Reshaping a minibinder against a Botrimarina mediterranea protein

A loop leucine, with an aspartate beside it, marked one edge of the site on the target, a carboxypeptidase regulatory-like domain-containing protein from Botrimarina mediterranea. The binder was a helical miniprotein of 83 residues. All structures and effects described here came from computation, with no experimental measurement.

Target sequence: MLRGSNRPPSTQAFFNSLEDFLGMMNIRLFPLTAACSLVAIATLGCSQPDDGKVARVPVQGTLLVKGAPAAGARIVFYPKDDSLKGAGMPTPGGTTEEDGTFQLTSFEPGDGAPVGDYNVTIVWREEIPEGKSLDTFQPKDRLNGRYASAEKSGLEITVPEGGGTLPPIEIP

Starting binder: MSILEELLYYYRDMLESNRMYGDMKSEYKKGIEIVNKIMEDPDNKEYREELIKYLEKILMLLEFDPYEERVIRSLLIVLKAMQ

A model of the two together, with the target as the first chain:
């Protein structure tokens, strides 16, 4: 029994099942997961299963703007290495918490990013005022789009072998 | 539980766990309210269409990590297939 009622299955199990269901309906969820669904990889269950996707390492970091934690900022890592571009390759990303920390996600929550070099983008939107919604208020980027383009952000970050905690990202 | 219901739980869980964190409290409430309406009346085509329009809007206006985007796009695919 172990799990509470009304909770969905684990994320991985659910999306594996969804791929099978959508395949029956001739609908594709994402281009990548056939290997994951089929690869009830023996013994690899000793650690994370081999899901047939590019290897990732755990990555976390912190975003500081003018020396203070920036909560609710969206950070995206765009690979610089051509081998990490193309179909099936992730653009790892995350959202900063209240203390400015973030964890990268490529395919499953917190699974990190491939080792390599990245151009990093940051979008940090205004808080929606109380009583407003996206229907009545369009939050603007508090950084004025300065870091919103991978080509122009100037933020280059390397995900090292083994991953781990990156040096803080400091925006003046 | 149906595929739709499971996707709705994943989406609501994302909103409640601050995975879509930002200062978007009113949008979290709006998304949760639409989900709750569908959960109470899953055969209601109008509620499903309301969620479709909402999800398409937020995909256009906001940024998501790859997992969040997968949940939202999966939900859209299933909702549209039911219409």

Each variant was made from, and compared with, the best design so far, called the template. Swaps always refer to binder residues.

1. The first variant combined N18->K, Y21->K, M24->Q and L61->F, and was predicted to strengthen binding. The binder shifted, and F61 in helix 3 rested against target L134 and Q138, plausibly filling space the smaller leucine had left. K21 traded the tyrosine's contacts for the acidic target E97, Q24 kept target I128 but left L134, and K18 only grazed the target. No swap could be credited alone, and all four entered the template.

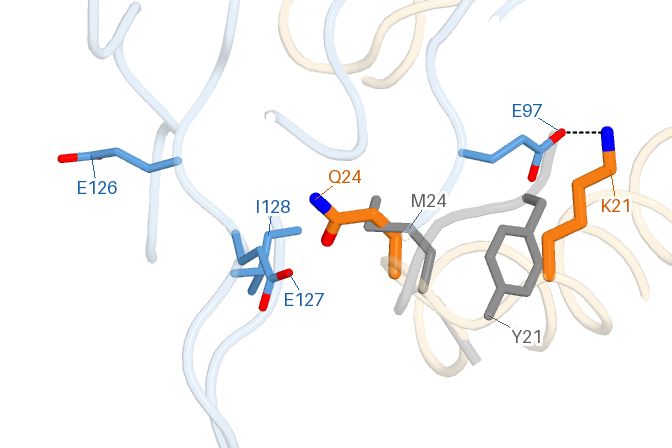
Y21->K and M24->Q near target E97, E127 and I128, with old side chains gray, new ones orange and target residues blue. Dashes in these pictures mark polar contacts in a single prediction; a bond that most other predictions lack is treated as absent in the text.

2. With L7->N, E16->D, E27->D and F64->L, the modelled interface deteriorated sharply. No reliable binding position emerged. In the template, L7 had touched target F14, while E27 in helix 2 lay along target I128, S133 and L134 and hydrogen-bonded to the L134 backbone. Aspartate may have been too short for that role.

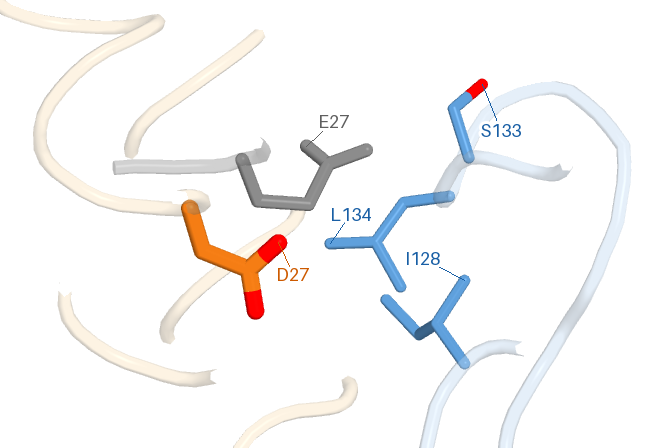
E27->D beside target I128, S133 and L134.

3. E6->N with F64->I was predicted to be strongly deleterious. This variant could not be placed with confidence. E6 in helix 1 had leaned on target F14, and the loop residue F64 had bonded to target R74 through its backbone. Isoleucine has the same backbone atoms, so any harm there was presumably indirect, perhaps through loop shape.

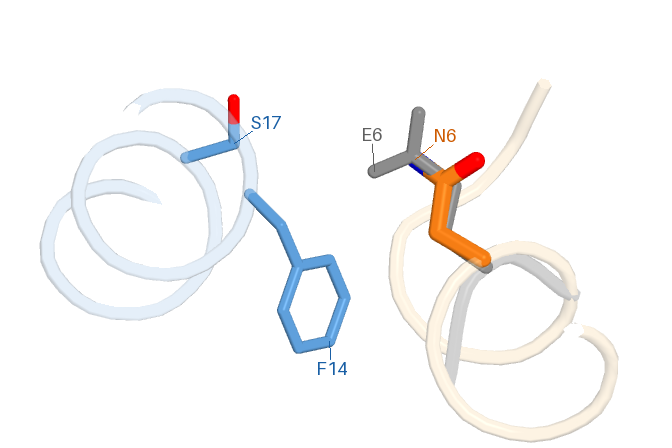
E6->N near target F14 and S17.

4. The variant carrying E27->Y and E69->A was expected to be a far weaker binder. Its docking was uncertain. Tyrosine put a bulky ring where E27 had hydrogen-bonded to the target loop, and alanine could not keep the salt bridge from E69 in helix 4 to target R74. Either might have mattered.

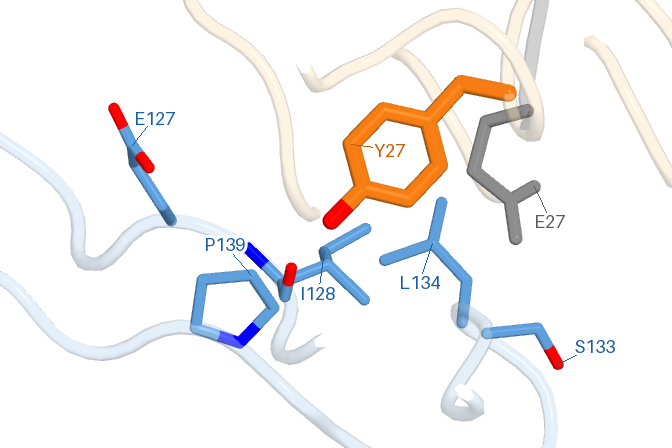
E27->Y beside target I128, S133 and L134.

5. Pairing F64->W with R70->Q was predicted to weaken binding greatly. The complex was poorly defined. R70 in helix 4 had lain against target F15 and hydrogen-bonded to the backbone of target F107, a reach that glutamine may have lacked. The larger ring at position 64 was another possible cause.

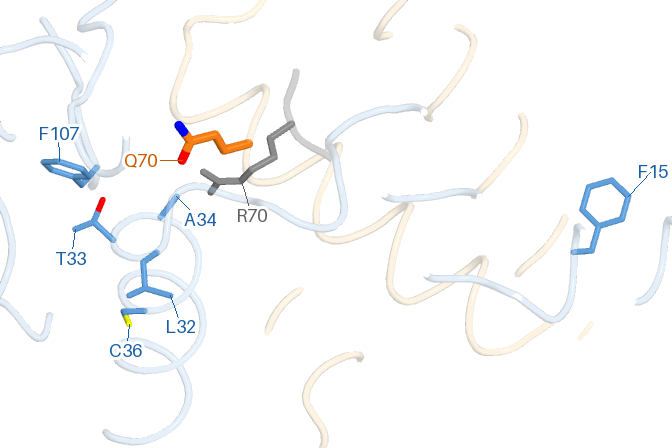
R70->Q with target F15, L32 and F107.

6. After I3->Y and F64->L, the modelled interface deteriorated severely. No dependable arrangement was found. I3, early in helix 1, had nestled against target S17, L18 and F21, where tyrosine may have been too large. However, the repeated loss of F64 also cast suspicion on that position.

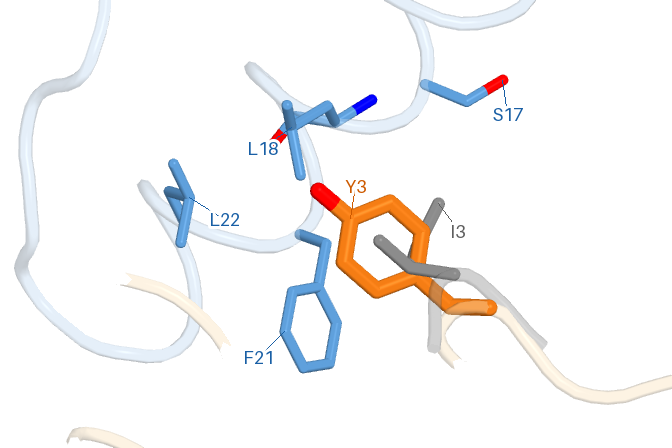
I3->Y near target S17, L18 and F21.

7. Together, E6->I, K21->A and E63->K were predicted to be highly deleterious. The binder's position became uncertain. E63, in the loop after helix 3, had touched target R74 and formed a salt bridge with target R125, so a lysine there would probably face repulsion. The side chains meeting target F14 and E97 had also been replaced.

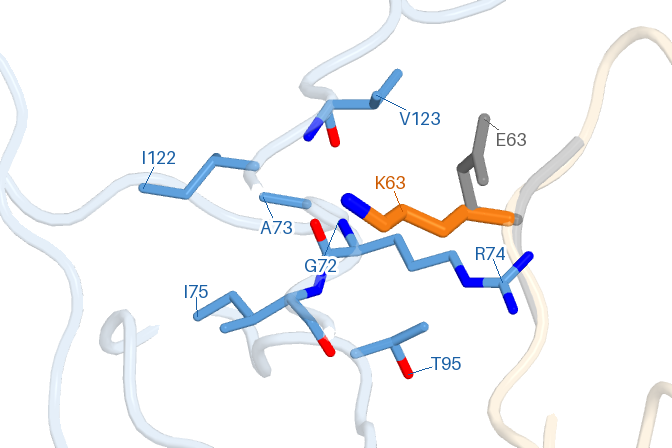
E63->K near target R74 and V123.

8. A variant with K21->E, E27->N, K57->R and L62->W was expected to be a weaker binder. In a shifted pose, W62 spread from target L134 to R125, I128 and P139. But N27 lost the hydrogen bond to target L134, R57 met target D135 without the former salt bridge, and E21 scarcely reached the like-charged target E97. The extra packing apparently did not offset these losses.

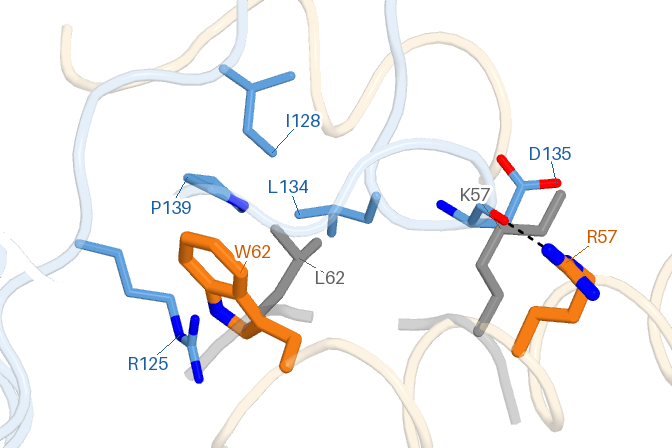
L62->W and K57->R with target R125, I128, L134, D135 and P139.

9. The swaps E6->D, D13->A, I58->R and L62->F were predicted to weaken binding substantially. The variant had no credible placement. L62 had rested on target L134, with I58 just within reach of it, so a charge and a larger ring may have disturbed this greasy patch. E6 had touched target F14, whereas D13 had no lasting contact.

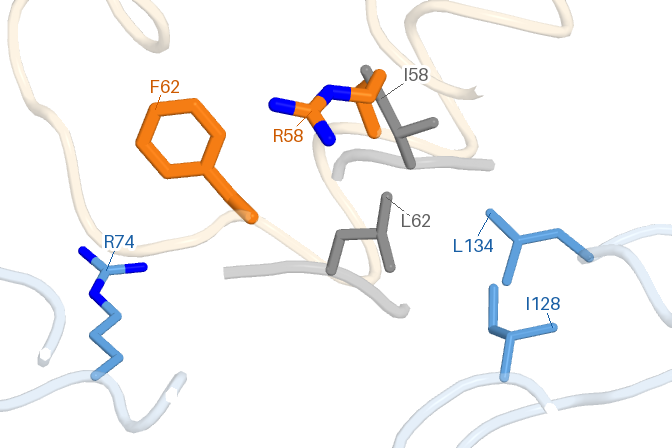
L62->F and I58->R near target R74, I128 and L134.

10. With K30->R and S74->A, the modelled interface improved. In helix 2, R30 replaced a hydrogen bond to target S133 with a salt bridge to target D135. In helix 4, A74 settled against target L18, which serine had only brushed. Charge pairing and a less polar surface both seemed suitable, though their effects were not separated. Both swaps joined the template.

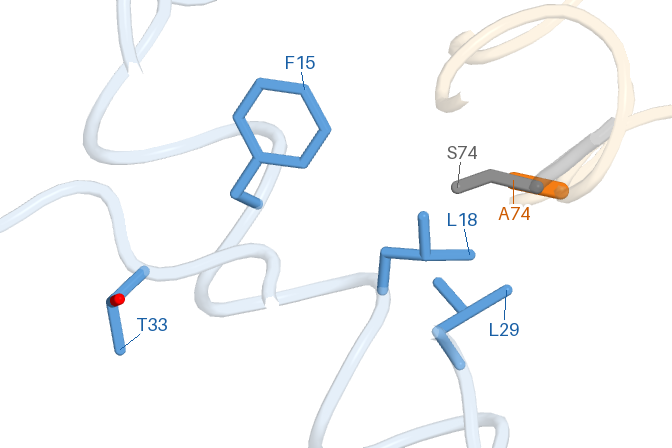
S74->A near target F15, L18 and L29.

11. R30->V plus D65->K was predicted to be very deleterious. No convincing complex was obtained. Valine could not form the salt bridge to target D135, and the long, positive lysine replaced a short loop residue that had sat against target G94.

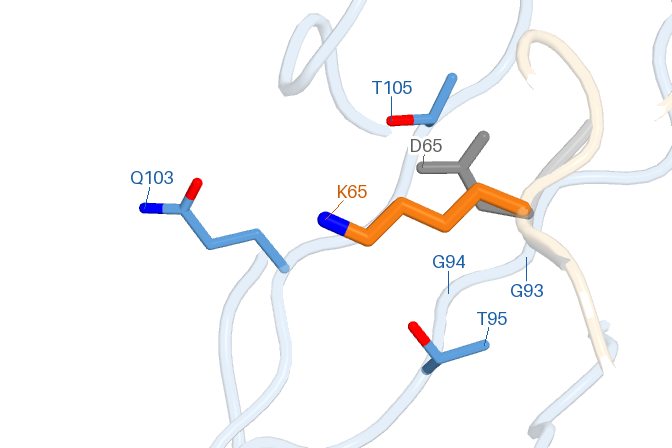
D65->K near target G93, G94 and T105.

12. The single swap D23->I was predicted to be beneficial. In the loop after helix 1, aspartate had hardly met target A71, G72 and E127, whereas isoleucine fitted against them. The gain probably reflected better packing and the removal of a negative charge near E127. Elsewhere, binder R70 gained a hydrogen bond to the target S106 backbone, while helix 1 lost some aromatic contacts. I23 was carried forward.

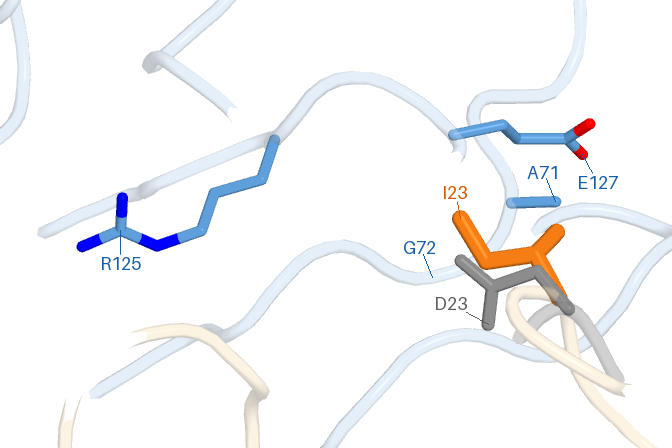
D23->I with target A71, G72 and E127.

13. Introducing F64->Q and P66->T gave what was expected to be a much weaker binder. Its orientation was unresolved. P66 had started helix 4 against target G93 and T105, and its rigid ring may have helped to hold the adjoining loop, where F64 bonded to target R74.

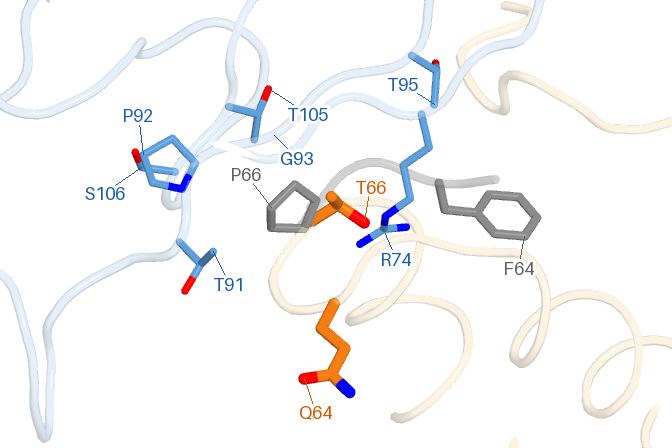
P66->T and F64->Q near target R74, G93 and T105.

14. F61->L and E63->T were predicted to weaken binding markedly. L61 retained target L134 but no longer reached Q138 or P139. T63 lost both the contact with target R74 and the salt bridge to target R125. New helix 1 contacts, including a salt bridge from K21 to target E97, evidently did not compensate.

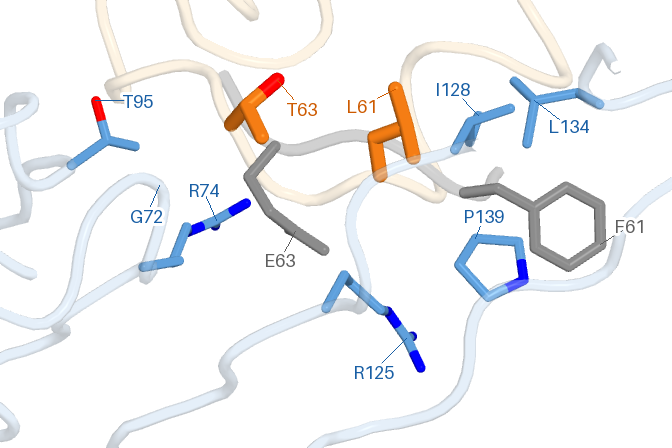
F61->L and E63->T with target R74, R125, L134 and P139.

15. When R19->A, D65->N and E69->Q were combined, the modelled interface improved. The altered residues did not explain why: position 19 had no stable contact before or after, N65 still touched target T105, and Q69 gave up the salt bridge to target R74. The binder moved, however, bringing Y10 onto target L29 and K21 into a salt bridge with target E97, while K57 lost its bridge to target D135. This variant became the template.

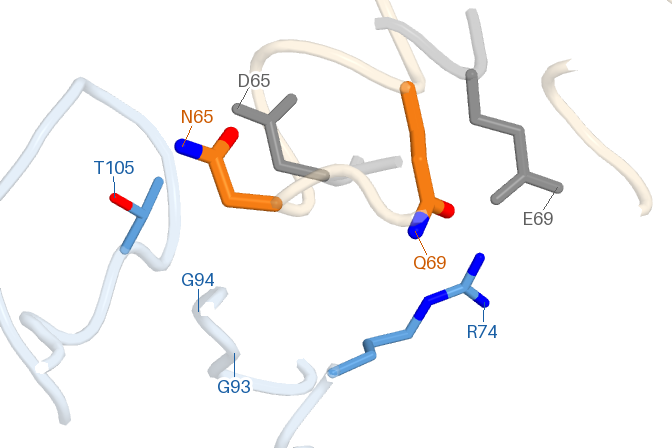
D65->N and E69->Q near target R74, G94 and T105.

16. K21->Y with F61->Y was predicted to be deleterious. Y21 lost the salt bridge to target E97 and found no steady partner. Y61 kept the phenylalanine's contacts and added target R125, but binder E63 lost its hold on target R74 and R125. The added hydroxyl may have competed for that space.

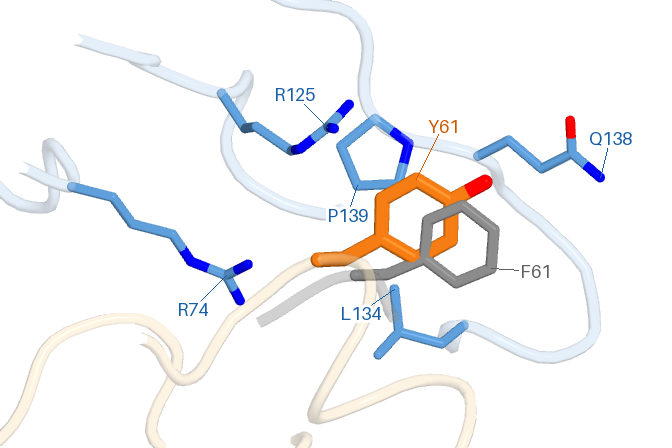
F61->Y with target R74, R125, L134, Q138 and P139.

The best design overall was variant 15, which had a confidently modelled interface and was expected to be a far stronger binder than the start. It carried N18->K, R19->A, Y21->K, D23->I, M24->Q, K30->R, L61->F, D65->N, E69->Q and S74->A.

Final binder: MSILEELLYYYRDMLESKAMKGIQKSEYKRGIEIVNKIMEDPDNKEYREELIKYLEKILMFLEFNPYEQRVIRALLIVLKAMQ

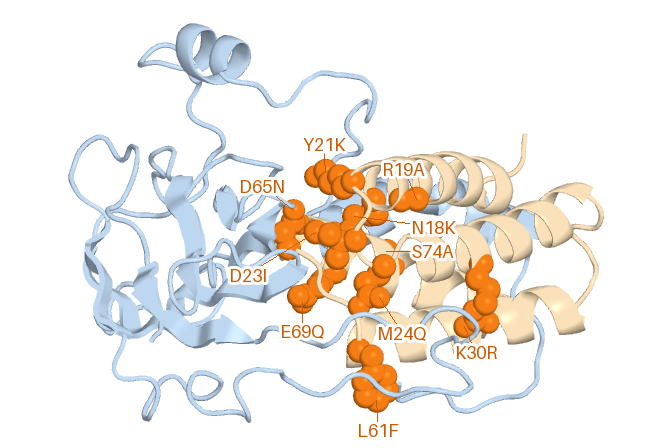
The final complex, with the target pale blue, the binder pale orange and side chains changed from the start as orange spheres.

Against this target, the predictions favored surrounding its L134 with the binder's hydrophobic I58, F61 and L62, while E27 hydrogen-bonded to the L134 backbone. They also favored complementary charges: binder K21 for target E97, R30 for target D135, and E63 for target R74 and R125. Isoleucine in place of aspartate at binder position 23 was the only gain traced to one swap. In helix 4, the final model used P66 against target G93 and T105, R70 to bond to the target backbone, and nonpolar A74 and I77 against target F21 and M25.

The predictions argued against losing those charge pairs, shortening or enlarging binder E27, and adding bulk at position 62. Every variant that replaced E6 or F64 also fared badly, although their contacts did not clearly explain it. Because these swaps always came with others, the warnings remained tentative.